# Fitting a nanobody to YeaC

A tryptophan in a loop was the landmark of this site on YeaC, an uncharacterized protein from Escherichia coli. Beside it, helices presented a mixture of hydrophobic, amide and acidic side chains. Every structure here was computed, and every statement about binding was inferred from those models rather than measured.

Target sequence: MNLDDIINSMMPEVYQRLSTAVELGKWPDGVALTEEQKENCLQLVMLWQARHNIEAQHMTIDTNGQMVMKSKQQLKEDFGISAKPIAMFK

Starting nanobody: EVQLVESGGGVVQPGGSLRLSCAASGFTISDALMYWYRQAAGIERELIASIIFPVLINYADSVKGRFTISRDNSENTMYLQMNSLRAEDTGLYYCVKGRGILRLLNREGNVWGQGTLVTVSS

Folding the sequences together gives this model.
């Protein structure tokens, strides 16, 4: 099992919940996200978007950690994702 | 200081069951990225189960339907229920606190337990 398997199993409803939590900075029950949770949720959201070719332009100019400094191609390569655009994850 | 302590490994016959426990300290387990890895002799470590955030749970195909990952937030403990065990399930089982999604594979910032040995033999 690898990162591709995790992203491929993520239902759109889960994606929407994580995306909303990042935007609001809190879970639906009002509990604030920790900084670690924000970083991880944002990474999941961005990887899911890249897999589905959604809002690719929103992946630029993010200053939160290493993801901002990597191209879409480098991000895929770093996590064992095919160099082909979302063609295959293993 | 973040620490993970596995327990529950042992010797079991094929078709048997074991429940592994991973007691966490130094952080809240429900806030973290948590994984189970296993390593058979002469083979690289294999990610077999993950529990991420409230509801994102994943399994390797080799254990899907037989293994169940869970956590008890009141005990700050993660579990791996292993059913219908096979000889190929023999190995060291590790619980892991992940640093980040981009670092799923074993590397910088992940915290590993010492492992608990599971032996499936007749």
């Amino acid at each position: 099992m690898n990162l591709d398997d995790i992203i491929n199993s993520m239902m759109p409803e889960v994606y929407q919940r994580l995306s909303t939590a990042v935007e609001l900075g809190k879970w639906p029950d009002g509990v604030a996200l920790t900084e670690e949770q924000k970083e991880n949720c944002l990474q999941l959201v961005m990887l899911w978007q890249a897999r589905h070719n959604i809002e690719a332009q929103h992946m630029t100019i993010d200053t939160n950690g290493q993801m901002v400094m990597k191209s879409k191609q480098q991000l895929k390569e770093d996590f064992g994702i095919s160099a082909k655009p979302i063609a295959m994850f293993k | 200081e973040v620490q993970l302590v596995e327990s529950g490994g042992g010797v079991v016959q094929p078709g048997g069951s074991l429940r592994l426990s991973c007691a966490a300290s130094g952080f809240t387990i429900s806030d973290a990225l948590m994984y189970w890895y296993r390593q058979a002799a002469g083979i690289e470590r294999e990610l077999i189960a993950s529990i991420i955030f409230p509801v994102l749970i994943n399994y390797a195909d080799s254990v899907k339907g037989r293994f169940t990952i869970s956590r008890d937030n009141s005990e700050n403990t993660m579990y791996l229920q292993m059913n219908s065990l096979r000889a190929e399930d023999t190995g060291l089982y590790y619980c892991v606190k992940g640093r980040g999604i981009l670092r799923l594979l074993n590397r910088e910032g992940n915290v590993w337990g010492q492992g608990t040995l599971v032996t499936v033999s007749s």

Numbering ran sequentially along each chain, without an antibody scheme. Each step mutated the current lead, the best design so far, in its binding loops, CDR1 to CDR3. The model could not place the starting nanobody on YeaC with confidence.

## 1. Mutations at 53, 59, 97 and 102

With F53->N, Y59->L, K97->H and L102->Y, the nanobody was less likely to bind, by the model. The set removed two aromatic rings from CDR2, while CDR3 gained a ring and lost a positive charge. Neither version had a reliable position on the target, so no contact could explain the decline. The starting design remained the current lead.

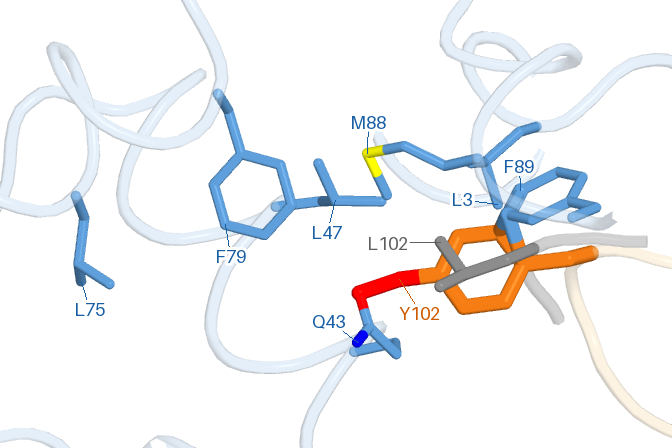
L102->Y is shown with target L3, Q43, L47, L75, F79, M88 and F89, with the old side chain gray, the new one orange and target residues blue. In every panel, a dashed line is a polar contact in that particular model; the description keeps to bonds found in a majority of the models.

## 2. Mutations at 31, 50, 100 and 101

The combination of D31->Q, S50->I, G100->Q and I101->Q was predicted to be harmful. In CDR3, polar glutamines replaced a flexible glycine and a hydrophobic isoleucine, which could alter both the loop's shape and its surface. The placement stayed uncertain, leaving the cause unknown, and the set was dropped.

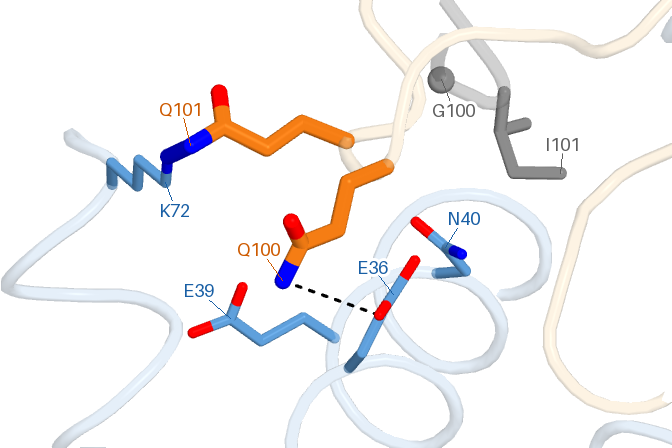
I101->Q and G100->Q appear with target E36, E39, N40 and K72, with the old binder laid onto the new pose.

## 3. Tyrosine at 58

N58->Y, alone in CDR2, made binding less likely in the model. A large ring replaced a small amide, but there was still no dependable complex to inspect. The current lead kept its asparagine.

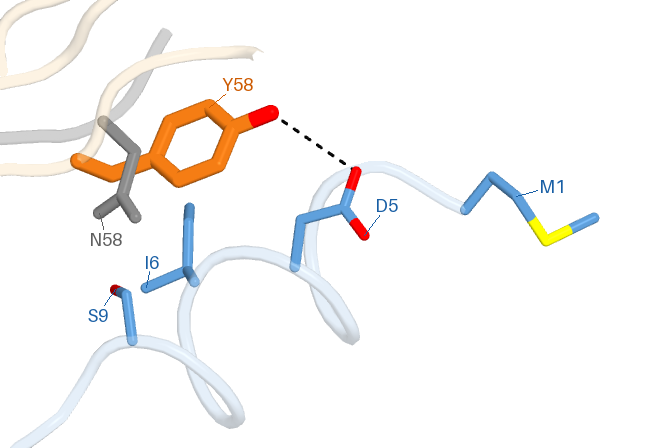
N58->Y is shown with target M1, D5, I6 and S9.

## 4. Valine at 58

N58->V was predicted to be helpful, and this variant became the current lead. The nanobody now took up a credible position, with V58 resting against target M1, I6 and S9.

Valine is compact and nonpolar, a natural partner for methionine and isoleucine. Comparing the three residues tried here suggested that asparagine was too polar for this patch and tyrosine too bulky. Because the mutation came alone, the gain could be assigned to it.

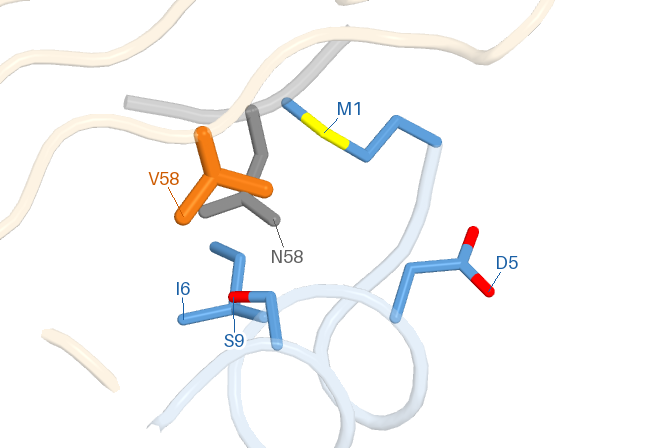
N58->V is shown with target M1, D5, I6 and S9.

## 5. Mutations at 31, 99, 101 and 102

Together, D31->T, R99->V, I101->V and L102->R lowered the predicted likelihood of binding and were discarded. In the current lead, D31 and R99 only grazed the target. Binder I101 lay against target L44 and made a backbone hydrogen bond to N40, while binder L102 leaned on target Q43 and L47.

The variant could no longer be placed reliably. Putting a charged arginine where leucine had met leucine was a plausible cause, though this step did not isolate it.

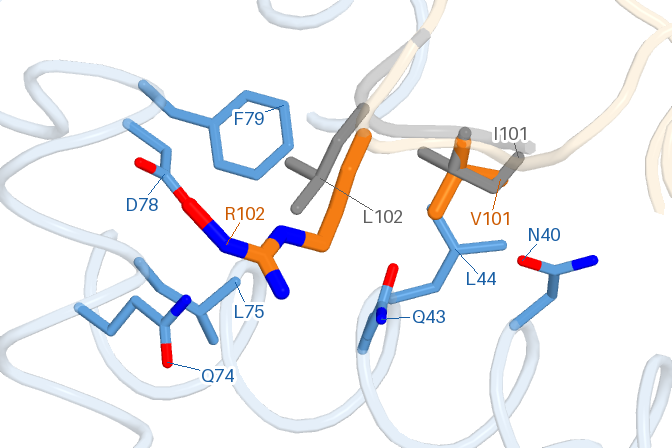
L102->R and I101->V appear with target N40, Q43, L44, Q74, L75, D78 and F79, with the old binder superimposed on the new pose.

## 6. Arginine at 105

L105->R was predicted to be harmless but brought no gain. Neither side chain held a steady contact with YeaC, which probably explained why this CDR3 position tolerated a charge. Binder I101 picked up a contact with target I6, but the current lead stood.

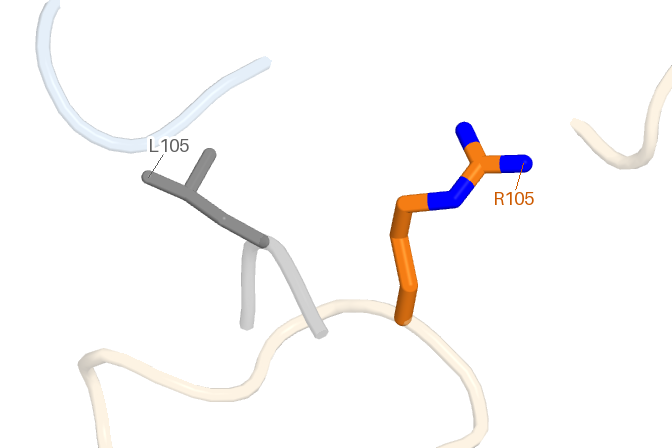
L105->R is shown with the old binder laid onto the new pose and no target residue near enough to draw.

## 7. Mutations at 32, 101 and 105

A32->S, I101->V and L105->R left the modelled prospects of binding about the same and were not kept. Binder positions 32 and 105 had no lasting target contact before or after. V101 preserved both the backbone hydrogen bond to target N40 and the packing against L44, so valine alone seemed an unlikely cause of the decline in step 5.

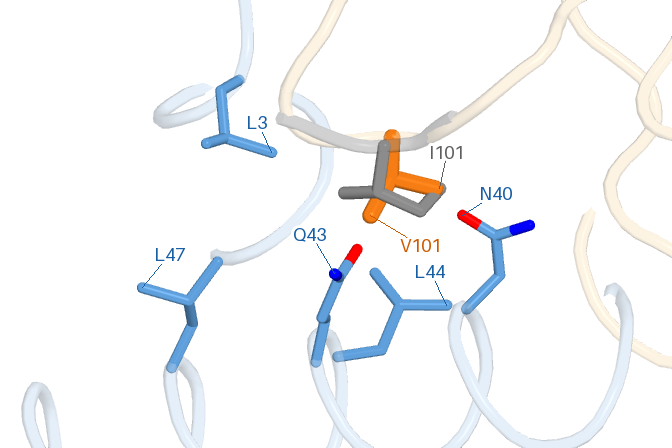
I101->V is shown with target L3, N40, Q43, L44 and L47.

## 8. Alanine at 33

L33->A in CDR1 was neutral in the prediction, so the current lead was unchanged. The leucine had packed against target N40, which the shorter alanine scarcely reached. Other shifts may have balanced out: binder R99 gained a salt bridge to target E36, for example, while binder P54 lost touch with the landmark tryptophan, target W27.

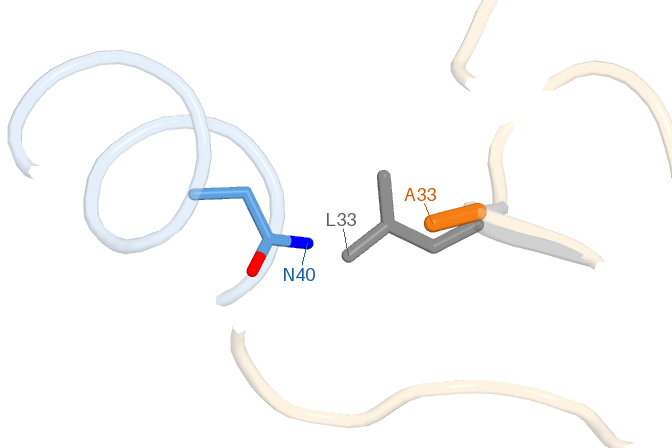
L33->A appears with target N40, with the old binder overlaid on the new pose.

## 9. Mutations at 52, 53 and 104

The model judged I52->F, F53->Y and L104->W harmful as a group, and they were set aside. All three original residues had packed against the target: I52 against I6, F53 against W27, Q37, N40 and C41, and L104 against L3 and I6.

Each replacement was larger, and the complex became uncertain. Crowding of surfaces that already fitted was a reasonable inference, as was the cost of burying tyrosine's hydroxyl, but no single mutation could be blamed.

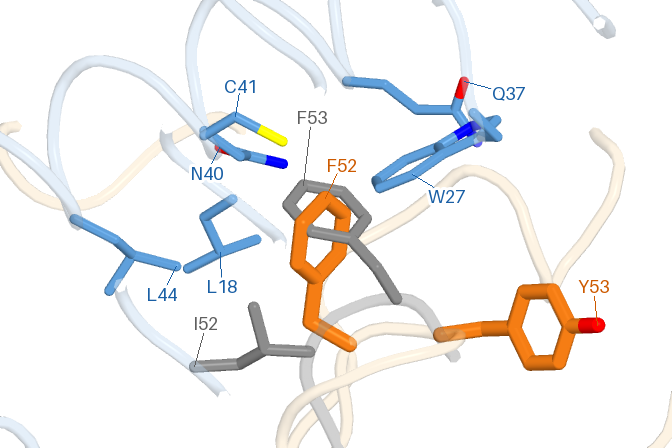
I52->F and F53->Y appear with target L18, W27, Q37, N40, C41 and L44, with the old binder laid onto the new pose.

## 10. Mutations at 29, 32, 33 and 55

With I29->V, A32->S, L33->A and V55->E, the nanobody was more likely to bind, by the model, and all four entered the current lead. Binder S32 formed a hydrogen bond to target E36, A33 only brushed E36 and N40, and position 29 still had no steady contact. Binder V55 had touched target V14, R17 and L18, whereas E55 kept only V14 and showed no salt bridge to R17.

Elsewhere, binder F53 gained target L18 and L44, and binder L56 also reached L44, although the losses included I101's backbone bond to target N40. A32->S and L33->A had each appeared in a neutral step, so the benefit may have come from their pairing or from the other mutations, perhaps through a better seating of CDR2.

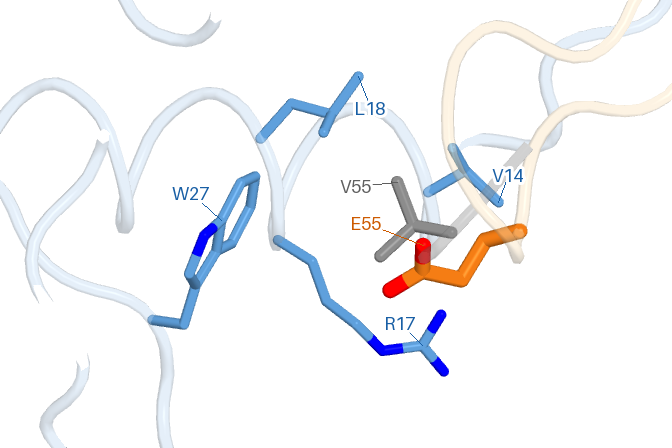
V55->E is shown with target V14, R17, L18 and W27.

## 11. Mutations at 31, 53 and 59

Binding became less likely in the model after D31->R, F53->L and Y59->I, and none was retained. Where D31 had made only glancing contacts, R31 packed against target T34 and hydrogen-bonded to the backbone of target A32. Binder position 59 still just skimmed target M1.

L53 kept most of the phenylalanine's partners but exchanged target L44 for Q37. Binder I101 also lost L44, and binder S32 lost its bond to target E36. Poorer coverage of the hydrophobic L44 may have outweighed the new hydrogen bond.

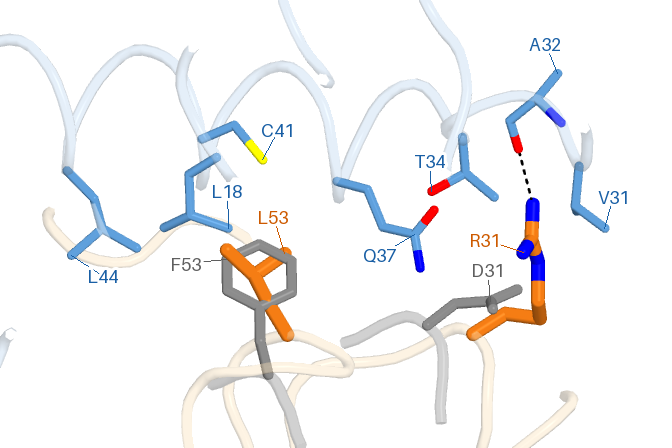
F53->L and D31->R are shown with target L18, V31, A32, T34, Q37, C41 and L44.

## 12. Mutations at 31, 98 and 101

D31->T, G98->A and I101->V were predicted to be helpful together and were carried into the current lead. Binder positions 31 and 98 touched the target only lightly, before and after. I101 had packed against target Q43 and L44, with a backbone hydrogen bond to Q43. V101 packed against L3 and L44, with backbone bonds to both N40 and Q43. Binder R99 gained packing against target E39 and a backbone bond to N40.

Alanine may have steadied CDR3, and threonine removed a negative charge near target E36. Since I101->V had already appeared in harmful and neutral sets, the credit belonged to the combination.

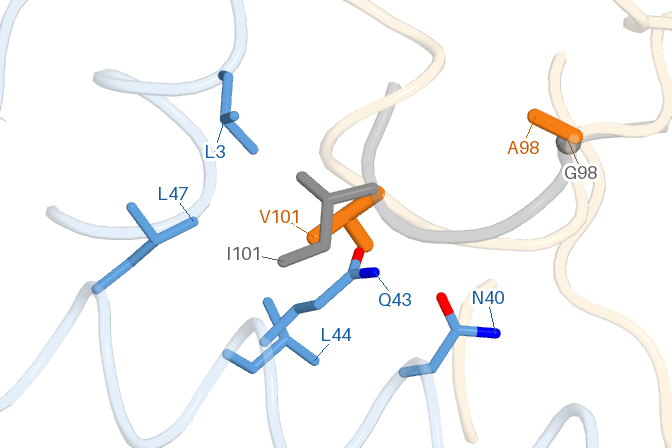
I101->V and G98->A are shown with target L3, N40, Q43, L44 and L47.

## 13. Mutations at 33, 99 and 103

A33->G, R99->V and R103->S made little difference to predicted binding, and the current lead stayed. Binder A33 had by now formed a backbone hydrogen bond to target E36, and R99 had a salt bridge to E39 and a backbone bond to N40. Their replacements made only faint contact, while position 103 had no steady partner in either form.

Binder S32 regained its bond to target E36 and binder I52 reached target L44, possibly compensating. The R99 salt bridge thus appeared dispensable in this setting.

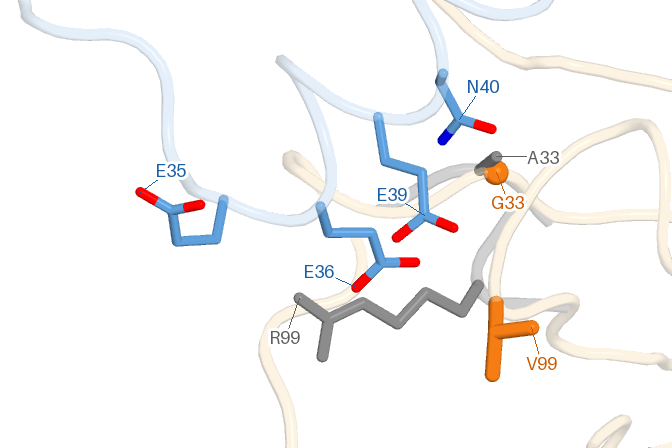
R99->V and A33->G are shown with target E35, E36, E39 and N40.

## 14. Mutations at 32, 99 and 101

S32->K, R99->N and V101->F made the nanobody far less likely to bind, by the model, and were rejected. Binder K32 gained a salt bridge to target E36, but N99 held none of the arginine's contacts. F101 left target L3 and L44 for E39, N40, Q43 and M88, without valine's backbone bonds.

The whole nanobody shifted, and its framework residue L47 lost a backbone hydrogen bond with target M1. The ring may have been too large for valine's niche, and the new salt bridge did not rescue the design.

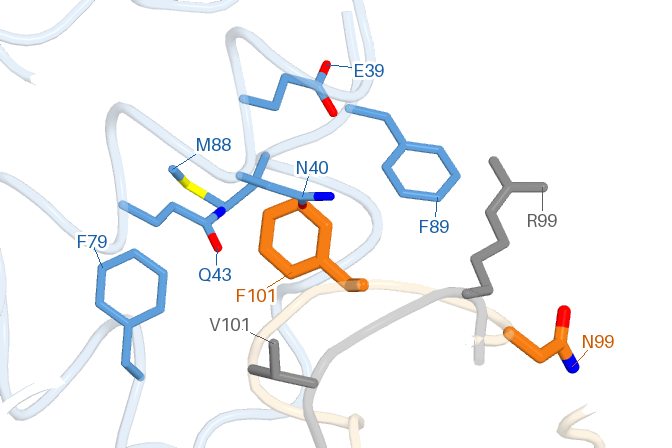
V101->F and R99->N appear with target E39, N40, Q43, F79, M88 and F89, with the old binder overlaid on the new pose.

## 15. Mutations at 31, 58, 100 and 102

T31->N, V58->Y, G100->Y and L102->H were predicted to be very harmful, and the current lead was retained. Binder T31 and G100 had made only light contact, but V58 had covered target M1, I6 and S9. Binder L102 had packed against target Q43 and L47, with a backbone bond to Q43.

No trustworthy placement survived. The result echoed the earlier setbacks involving tyrosine at 58 or replacement of L102, although the four effects could not be separated.

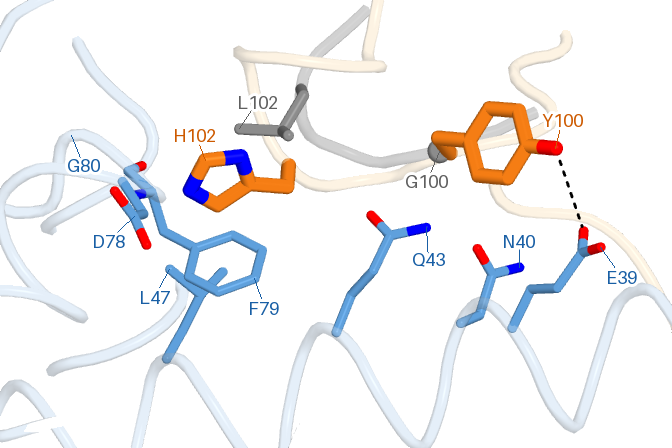
L102->H and G100->Y appear with target E39, N40, Q43, L47, D78, F79 and G80, with the old binder superimposed on the new pose.

## The final design and what YeaC favored

The best design came from step 12 and carried I29->V, D31->T, A32->S, L33->A, V55->E, N58->V, G98->A and I101->V. By the model, it was far more likely to bind than the start, though confidence in its interface was moderate.

Final sequence: EVQLVESGGGVVQPGGSLRLSCAASGFTVSTSAMYWYRQAAGIERELIASIIFPELIVYADSVKGRFTISRDNSENTMYLQMNSLRAEDTGLYYCVKARGVLRLLNREGNVWGQGTLVTVSS

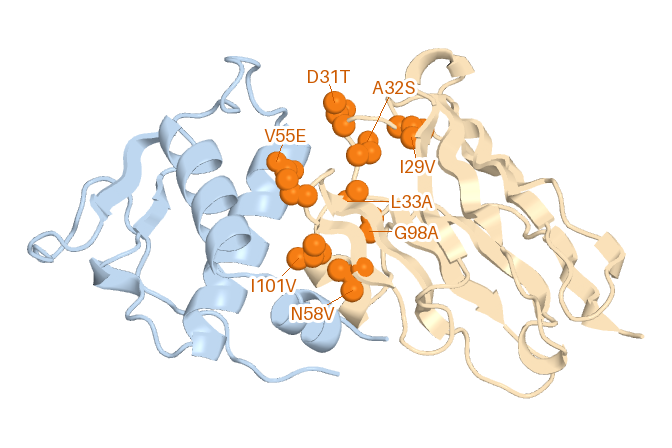
The final complex is shown with the target pale blue, the binder pale orange and side chains that differ from the start as orange spheres.

The predictions favored hydrophobic side chains of well-matched size. The clearest case was a compact valine at binder position 58, against target M1, I6 and S9. CDR2 also supplied aliphatic I52 and L56, and a phenylalanine at 53 among target L18, W27, C41 and L44. In CDR3, valine or isoleucine at 101 met target L44, and leucine at 102 met target L47.

Polar contacts accompanied this packing. CDR3 made backbone hydrogen bonds to target N40 and Q43, as did binder A33 to target E36 and binder L47 to target M1. Binder K97 and R99 paired with target E36 and E39, respectively, though R99 seemed replaceable.

The predictions disfavored tyrosine at 58. Less certainly, because these mutations came in groups, they also argued against bulky rings at 52, 101 and 104, against replacing F53 or L102, and against trading hydrophobic packing for an extra polar bond.